# Reading side-chain swaps in a minibinder against a ring-opening dioxygenase

The target was an aromatic ring-opening dioxygenase from Pseudomonadota. Its site consisted mostly of loops, rich in arginine and dotted with acidic and hydrophobic residues, alongside strands bearing polar side chains.

Target sequence: MSGAPYHAHIYYADRERAAAAALRETFIALAEGGKDAPVLFVGRMMDRGVGPHPIPQYEIHFRERSVEEVVARIEASGLRALVHPLTDDDLADHTRLARWIGEPVQLDESTLDPPGRNQGVERFGKTDF

The starting design was a helical minibinder of 63 residues: MRGRWRRYVRDPEEARIVMELLEMYERGYSLDEIFEYLYDNYANMSYNRLDRIASALEEAIEE

Modelled complex:
């Protein structure tokens, strides 16, 4: 079983965009295996702030069993990232349950969902929890 | 089944935004243009909320 659902957000400065895009292509390749793939979804590169993320980033979705592979690839890239589980508590996911690679980014917590908004929701061909 | 996309959203505001995006799609905007619009114009929402709306749009288009 794949375990708990996870998201990561890979951050990049303007000068890092090419490196971020190259890493993103490797995650796209990992997503090609369908439901059993190590990565389940690779989001669009957002070159400006979106939601709680004040700087450029893109997201990826995966399951707990892939966390160490995802982290290793991000660490090798030298890019900053947030890795967090998806639970019923969006604030906890981005704070006490968050795992940072590199210097943490100051998030806009005012954008986060109240509890109960994500349970049972299908997104991009999958249900997280 | 028609209207399945409504299961992807959590409140009437999310549903209204999906319908706004569907109108753009029916007018001939590409999905790339529509998603750029969504994330640019509603950037103050949570990432999860934006993803719910985007997913709902994709489901609605396939209905």
């Amino acid at each position: 079983m794949s375990g708990a659902p996870y998201h990561a957000h890979i951050y990049y400065a303007d000068r890092e965009r090419a490196a971020a895009a190259a890493l993103r292509e490797t995650f796209i390749a990992l997503a090609e295996g369908g439901k059993d793939a190590p990565v389940l979804f690779v989001g669009r590169m957002m070159d400006r702030g979106v939601g709680p993320h004040p700087i450029p980033q893109y997201e990826i979705h995966f399951r707990e069993r892939s966390v160490e592979e995802v982290v290793a690839r991000i660490e090798a890239s030298g890019l900053r990232a947030l890795v967090h589980p998806l639970t019923d508590d969006d604030l906890a996911d981005h704070t006490r349950l968050a795992r940072w690679i590199g210097e943490p980014v100051q998030l806009d917590e005012s954008t986060l969902d109240p509890p109960g908004r994500n349970q049972g929701v299908e997104r991009f061909g999958k249900t997280d929890f | 089944m028609r209207g399945r996309w409504r299961r992807y959203v959590r409140d009437p505001e999310e549903a209204r935004i999906v319908m706004e995006l569907l109108e753009m799609y029916e007018r001939g905007y590409s999905l790339d243009e529509i998603f750029e619009y969504l994330y640019d114009n509603y950037a103050n929402m949570s990432y999860n909320r934006l993803d719910r709306i985007a997913s709902a749009l994709e489901e609605a288009i396939e209905e």

Every structure and every effect on binding described here was predicted by a computer model, and none was measured. Each candidate was made from the baseline, meaning the best design up to that point, and compared with it. Swaps always refer to binder residues.

## 1. Phe35→Tyr

Phe35, in the binder's third helix, lay against target Arg44. With tyrosine in its place, the candidate scored about level with the baseline and was not kept. The new ring rested on the same arginine, suggesting that the added hydroxyl contributed little.

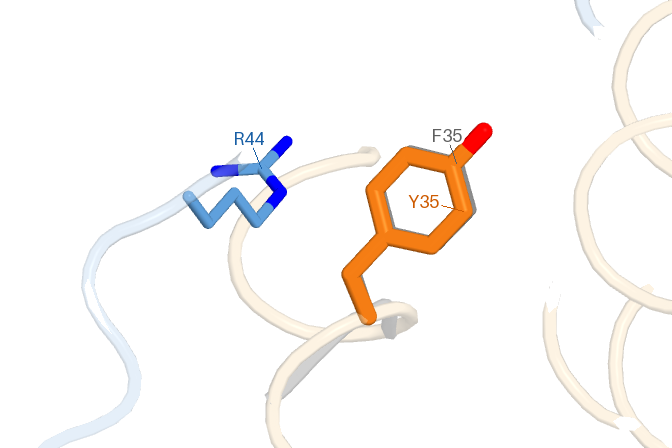
Phe35→Tyr beside target Arg44, with the old side chain in gray, the new one in orange and target residues in blue. Here and below, any dashes link polar atoms that lie close in one sampled model; only those that persist from model to model count as bonds in the text.

## 2. Tyr8→Gln and Glu14→Ile

Tyr8 in the first helix touched and hydrogen-bonded to target Glu122, while Glu14 in the second formed a salt bridge with target Arg117. Together, the swaps were expected to hurt badly, and the binder could not be placed reliably. Losing either the aromatic contact or the charge pair could have been responsible.

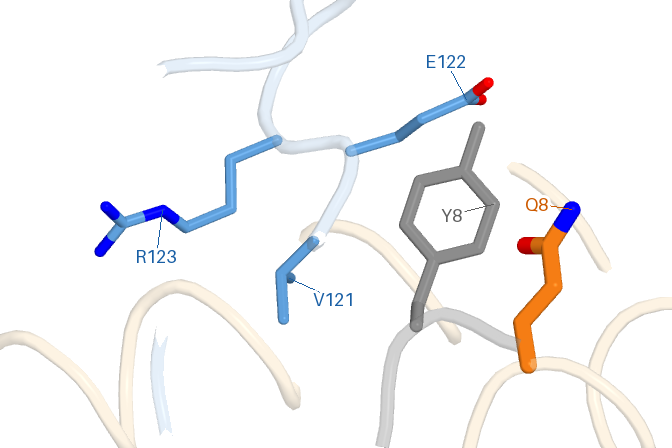
Tyr8→Gln overlaid on the baseline pose, near target Val121, Glu122 and Arg123.

## 3. Tyr39→Trp

In the third helix, Tyr39 rested on target Met46. Tryptophan was computed to be strongly unfavorable, and no dependable binding arrangement emerged. Although still aromatic, its larger ring system may not have fitted the available space.

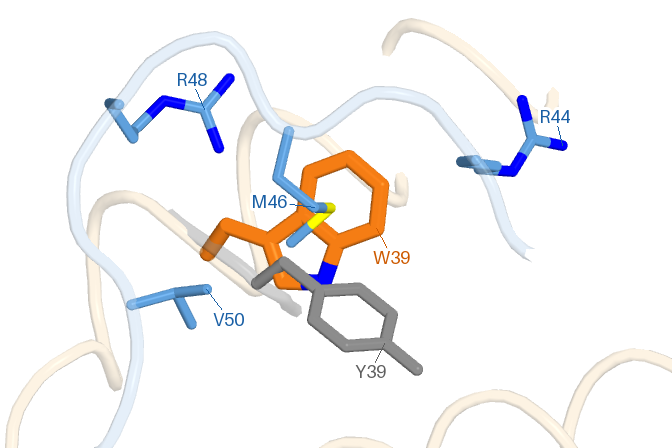
Tyr39→Trp with target Arg44, Met46, Arg48 and Val50.

## 4. Asn48→Lys

Asn48, early in the fourth helix, hydrogen-bonded to target Asp90 and Arg123 and touched target Asn118. The lysine candidate scored far below the baseline, its position on the target uncertain. A short, neutral amide can both donate and accept hydrogen bonds, which probably suited a spot between opposite charges better than a long, positive side chain did.

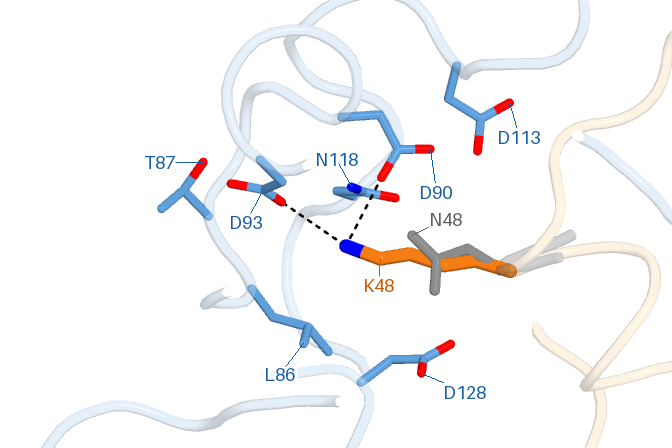
Asn48→Lys among target residues including Asp90, Asp113 and Asn118.

## 5. Arg49→Glu

Arg49 in the fourth helix sat close to another positive residue, target Arg117. Reversing the binder's charge here was expected to hurt greatly. Simple electrostatics would have suggested the opposite, and the modelled complex was too uncertain to explain the result.

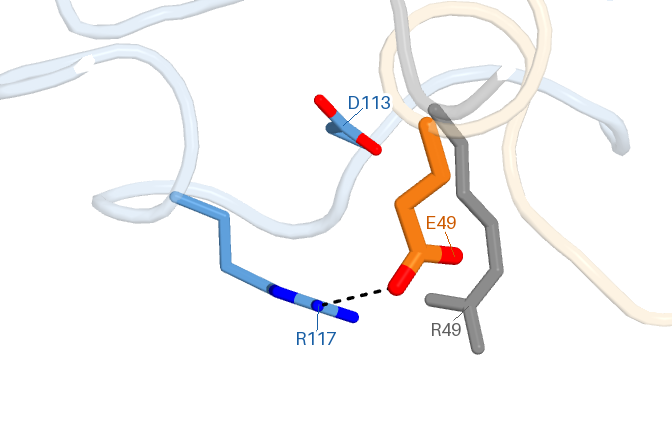
Arg49→Glu near target Asp113 and Arg117.

## 6. Tyr39→Ala

This swap reduced Tyr39, the binder's contact with target Met46, to a methyl side chain. The candidate scored far below the baseline and had no well-defined placement. Alanine was presumably too short to cover the hydrophobic surface that the ring had reached.

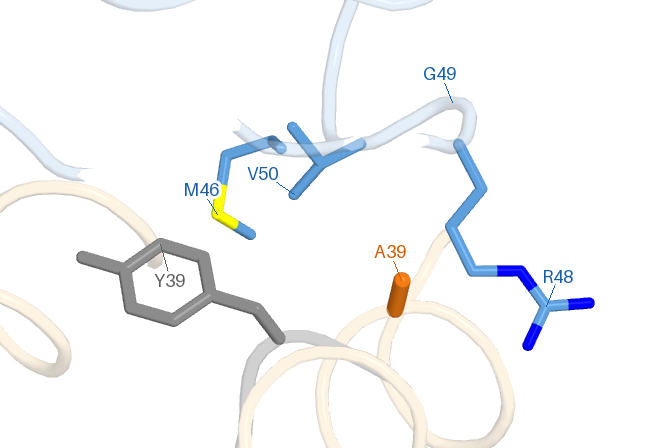
Tyr39→Ala facing target Met46, Arg48, Gly49 and Val50.

## 7. Tyr47→Lys and Ala54→Gly

Both positions lay in the fourth helix. Tyr47 nestled against target His9, Val50, His53, Gln57 and Glu59, hydrogen-bonding to the glutamine, and Ala54 touched target Phe124. The pair was computed to be highly unfavorable, leaving no trustworthy pose. Partly burying a lysine can be costly, and glycine can loosen a helix, but these effects could not be separated.

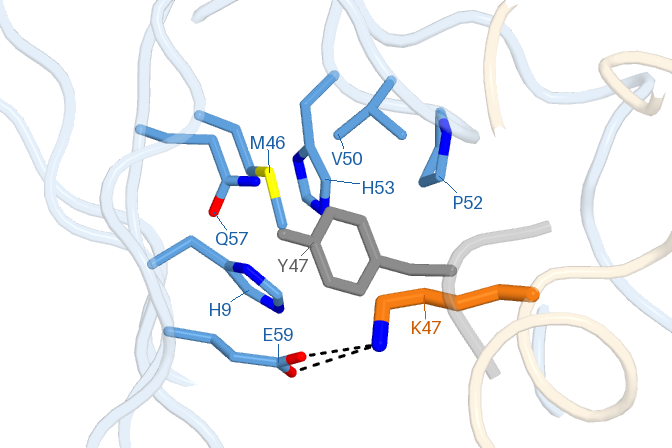
Tyr47→Lys amid target residues including His9, Val50, His53, Gln57 and Glu59.

## 8. Asn48→Ser and Ser55→Ala

Binder Asn48 linked target Asp90 and Arg123. Farther along the same helix, Ser55 touched that arginine and hydrogen-bonded to the backbone of target Phe124. The double swap was computed to be roughly neutral, so the baseline stayed.

The new serine only grazed target Asp113, Asn118 and Gln119, and the alanine brushed target Arg123 and Lys126. Binder Tyr8 also lost target Glu122, and binder Arg10 lost its bond to the backbone of target Arg117. Apparently these hydrogen bonds were dispensable, at least with this pair of small replacements.

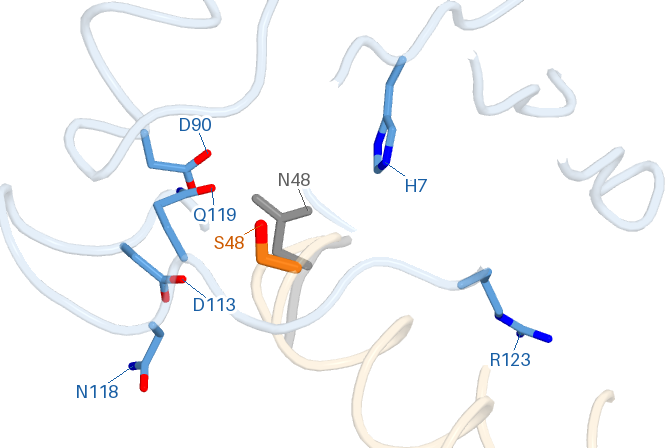
Asn48→Ser with nearby target residues, including Asp90, Asp113, Asn118 and Arg123.

## 9. Asp32→Tyr and Tyr39→Ser

Along the third helix, Asp32 formed a salt bridge with target Arg44, and Tyr39 covered target Met46. Swapping both was expected to hurt severely, and the binding geometry became unreliable. Given the earlier alanine result, losing the ring at position 39 may have been enough, which left the cost of the other swap unknown.

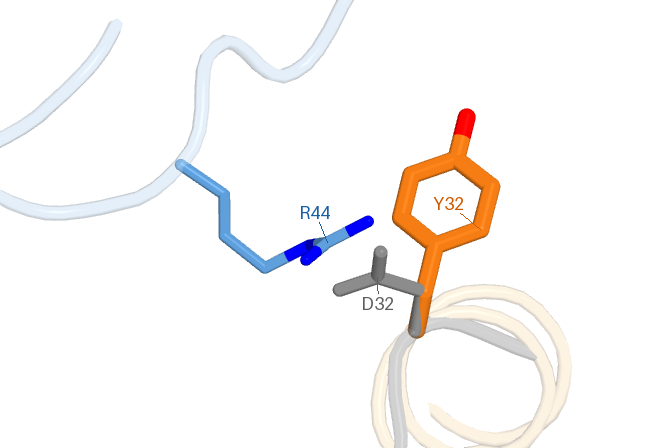
Asp32→Tyr superimposed on the baseline pose beside target Arg44.

## 10. Arg52→Glu

Arg52 in the fourth helix paired with target Asp113, hydrogen-bonded to target Asn118 and touched target Val121, while lying near the target's positive Arg117. Glutamate scored far below the baseline, with no convincing pose. Turning an attraction to the aspartate into a repulsion plausibly outweighed any relief near the arginine.

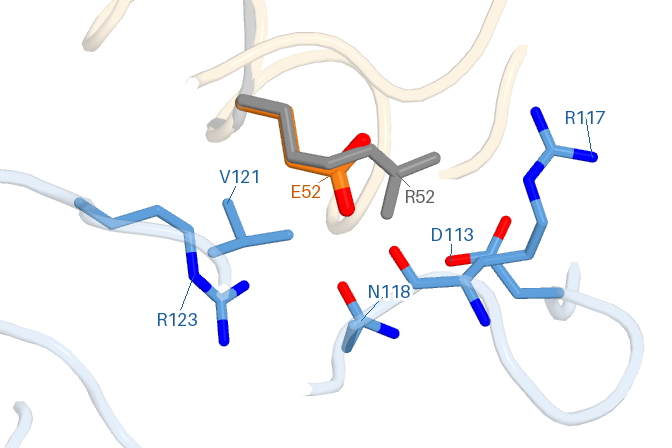
Arg52→Glu laid onto the baseline pose, with target Asp113, Arg117, Asn118, Val121 and Arg123.

## 11. Phe35→Glu

Here an acid replaced the third-helix ring that leaned on target Arg44. The swap was computed to be favorable, and this candidate became the baseline. Glu35 made no consistent contact with the target, so direct contacts did not explain the gain. A long, polar side chain may simply have suited this spot better than a ring.

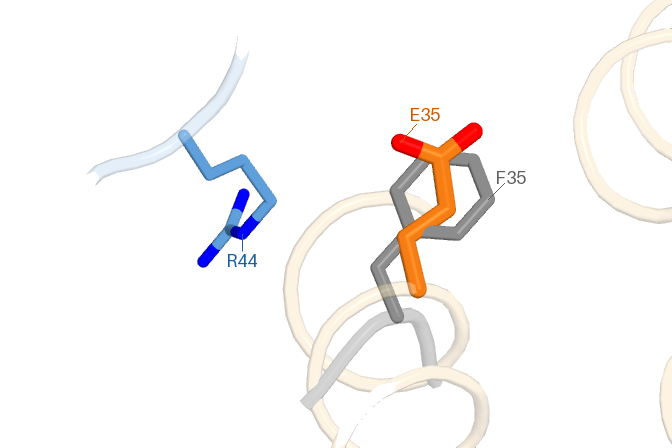
Phe35→Glu next to target Arg44.

## 12. Arg52→Gly and Ser55→Val

In the new baseline, binder Arg52 still engaged target Asp113 and Asn118, whereas binder Ser55 only skimmed target Arg123 and Phe124. This candidate scored below the baseline and was set aside.

The binder shifted: its glycine scarcely reached target Arg123, and its valine met target Phe41. Binder Tyr8 and Tyr47 gained contacts, but the salt bridge from binder Asp11 to target Arg117 disappeared, as did backbone hydrogen bonds to target Gly51 and Thr111. The new packing apparently did not repay those losses.

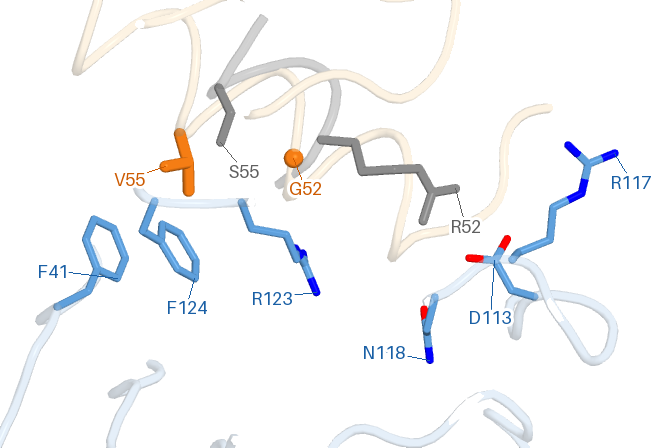
Arg52→Gly and Ser55→Val with target residues including Phe41, Asp113, Arg123 and Phe124.

## 13. Asp40→Met and Asp51→Val

Asp40 in the third helix formed a salt bridge with target Arg48. Asp51 in the fourth hydrogen-bonded to target His61 and touched target Phe124, near the target's likewise negative Glu59. Making both hydrophobic was expected to do considerable harm, and the binder's placement was unresolved. The lost polar contacts may have mattered more than the relieved repulsion, though neither swap was tested alone.

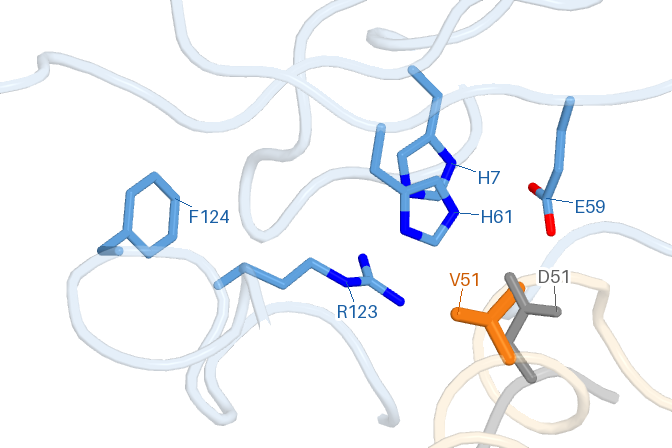
Asp51→Val near target His7, Glu59, His61, Arg123 and Phe124.

## 14. Asn48→Gln

Binder Asn48 hydrogen-bonded to target Asp90 in this baseline, and glutamine offered the same amide on a chain one carbon longer. The change was computed to be very unfavorable, yielding no reliable complex. Read alongside the lysine and serine candidates, this suggested a tight limit on side-chain length.

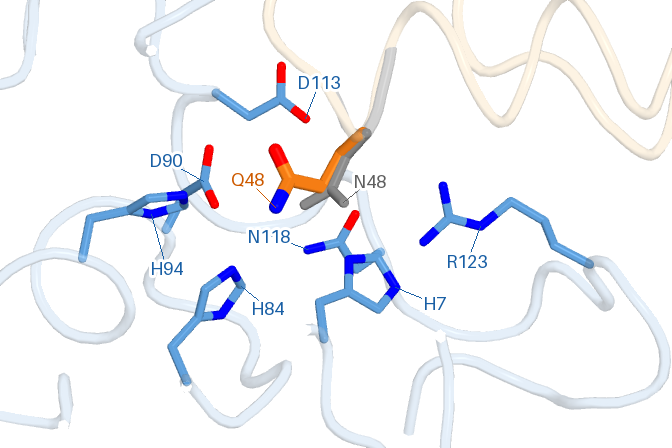
Asn48→Gln overlaid on the baseline pose, near target residues including Asp90, Asp113, Asn118 and Arg123.

## 15. Tyr47→Met

Binder Tyr47 lay against target His9, Val50, His53 and Glu59 and hydrogen-bonded to target Gln57. Methionine scored above the baseline and was carried forward. It kept contact with target Val50, His53 and Glu59, while binder Ala43 gained a contact with that valine. A flexible, uncharged side chain may have let the neighboring binder loop settle closer, offsetting the lost hydrogen bond.

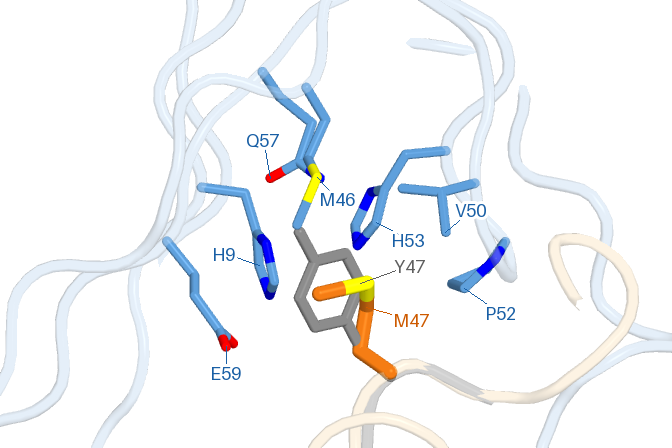
Tyr47→Met among target residues including His9, Val50, His53, Gln57 and Glu59.

## 16. Met47→Ile and Asn48→Arg

Binder Met47 touched target Val50, His53 and Glu59, and its neighbor Asn48 bonded to target Asp90 and Arg123. With both swapped, the candidate scored far below the baseline and could not be positioned with confidence. Arginine fitted the pattern of long side chains faring poorly at position 48, so isoleucine's own effect remained open.

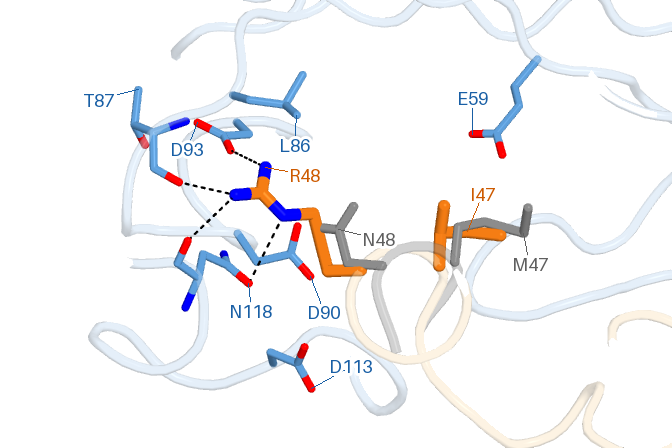
Met47→Ile and Asn48→Arg with target residues including Glu59, Asp90, Asp113 and Asn118.

## 17. Tyr29→Ala and Leu57→Val

Neither Tyr29, in a binder loop, nor Leu57, in the fourth helix, made lasting contact with the target. The two swaps were expected to help, and both entered the baseline.

The smaller residues made no regular target contact either. Elsewhere, target Asp113 traded its salt bridge with binder Arg52 for a hydrogen bond with binder Asn48, and that arginine now lay near target Arg123. A change in the binder's own packing was one possible cause, but the contacts offered no clear explanation.

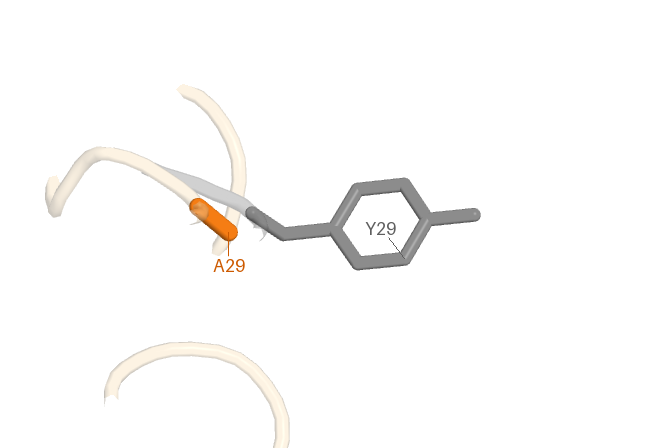
Tyr29→Ala, with no target residue close enough to be drawn.

## 18. Glu35→Asp

By this point binder Glu35 rested against target Arg44. Shortening it by one carbon was computed to be strongly unfavorable. Yet aspartate formed a salt bridge with that arginine, and binder Arg10 and Arg52 regained polar contacts. Meanwhile, binder Tyr39 lost target Arg44, and binder Asn48 lost target Asp113. Those losses may have contributed, although they did not readily account for so large a drop.

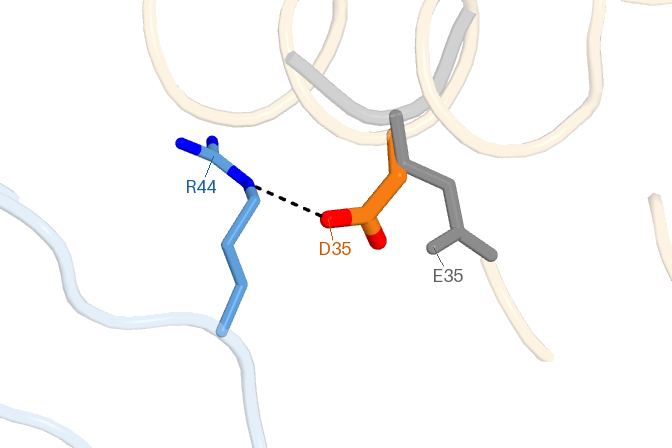
Glu35→Asp beside target Arg44.

## 19. Tyr39→Ile

Binder Tyr39 now spanned target Arg44, Met46 and Val50. The isoleucine candidate scored far below the baseline. It retained the methionine and valine contacts but missed the arginine. Binder Met47 picked up target His9 and Pro52, while binder Ala43 lost target Val50. As with the other swaps here, tyrosine's particular size and flat shape seemed hard to replace.

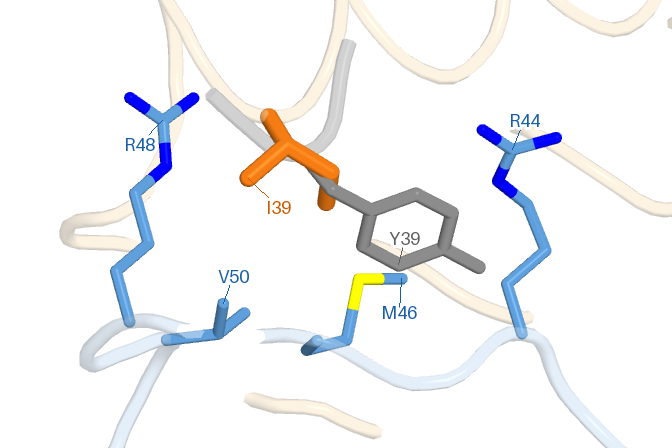
Tyr39→Ile with target Arg44, Met46, Arg48 and Val50.

## The final design and what the target wants

Candidate 17 was the best overall and scored far above the start, carrying Tyr29→Ala, Phe35→Glu, Tyr47→Met and Leu57→Val.

Final sequence: MRGRWRRYVRDPEEARIVMELLEMYERGASLDEIEEYLYDNYANMSMNRLDRIASAVEEAIEE

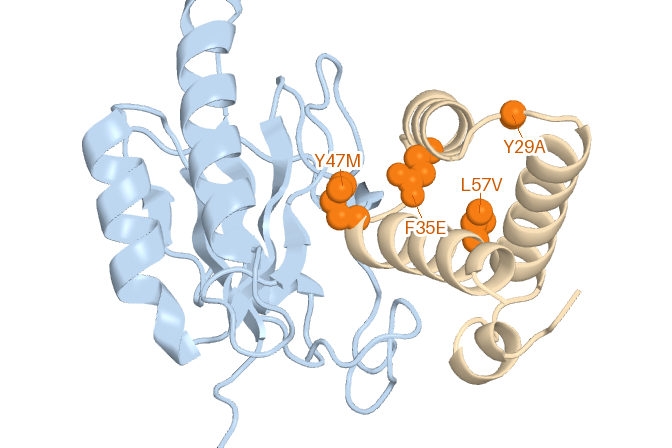
The whole final complex, with the target in pale blue, the binder in pale orange and side chains that differ from the start as orange spheres.

The predictions favored an interface carried mainly by the binder's third and fourth helices. They preferred tyrosine at position 39, across target Arg44, Met46 and Val50, and flexible methionine at 47, against target Val50 and His53. Position 48 suited a short, polar residue, with asparagine reaching target Asp90, Asp113 and Arg123. At 35, glutamate was preferred to aspartate or either ring tried. The smaller residues at 29 and 57 were favored as a pair.

Around this center, the modelled binder matched the target's charges: Asp11 and Glu14 met target Arg117, Asp32 met target Arg44, Asp40 met target Arg48, Glu58 met target Lys126, and Arg7 met target Glu122. Binder Ala43 and Ser46 added backbone hydrogen bonds to target Gly51 and Thr111, and binder Tyr8, Asp51 and Ser55 gathered around target Phe124. None of these supporting positions was tested on its own.

The predictions argued against replacing Tyr39, lengthening Asn48, shortening Glu35, or turning Arg49 or Arg52 into glutamate. Even on this arginine-rich site, they favored added negative charge only in a particular place and on a side chain of a particular length.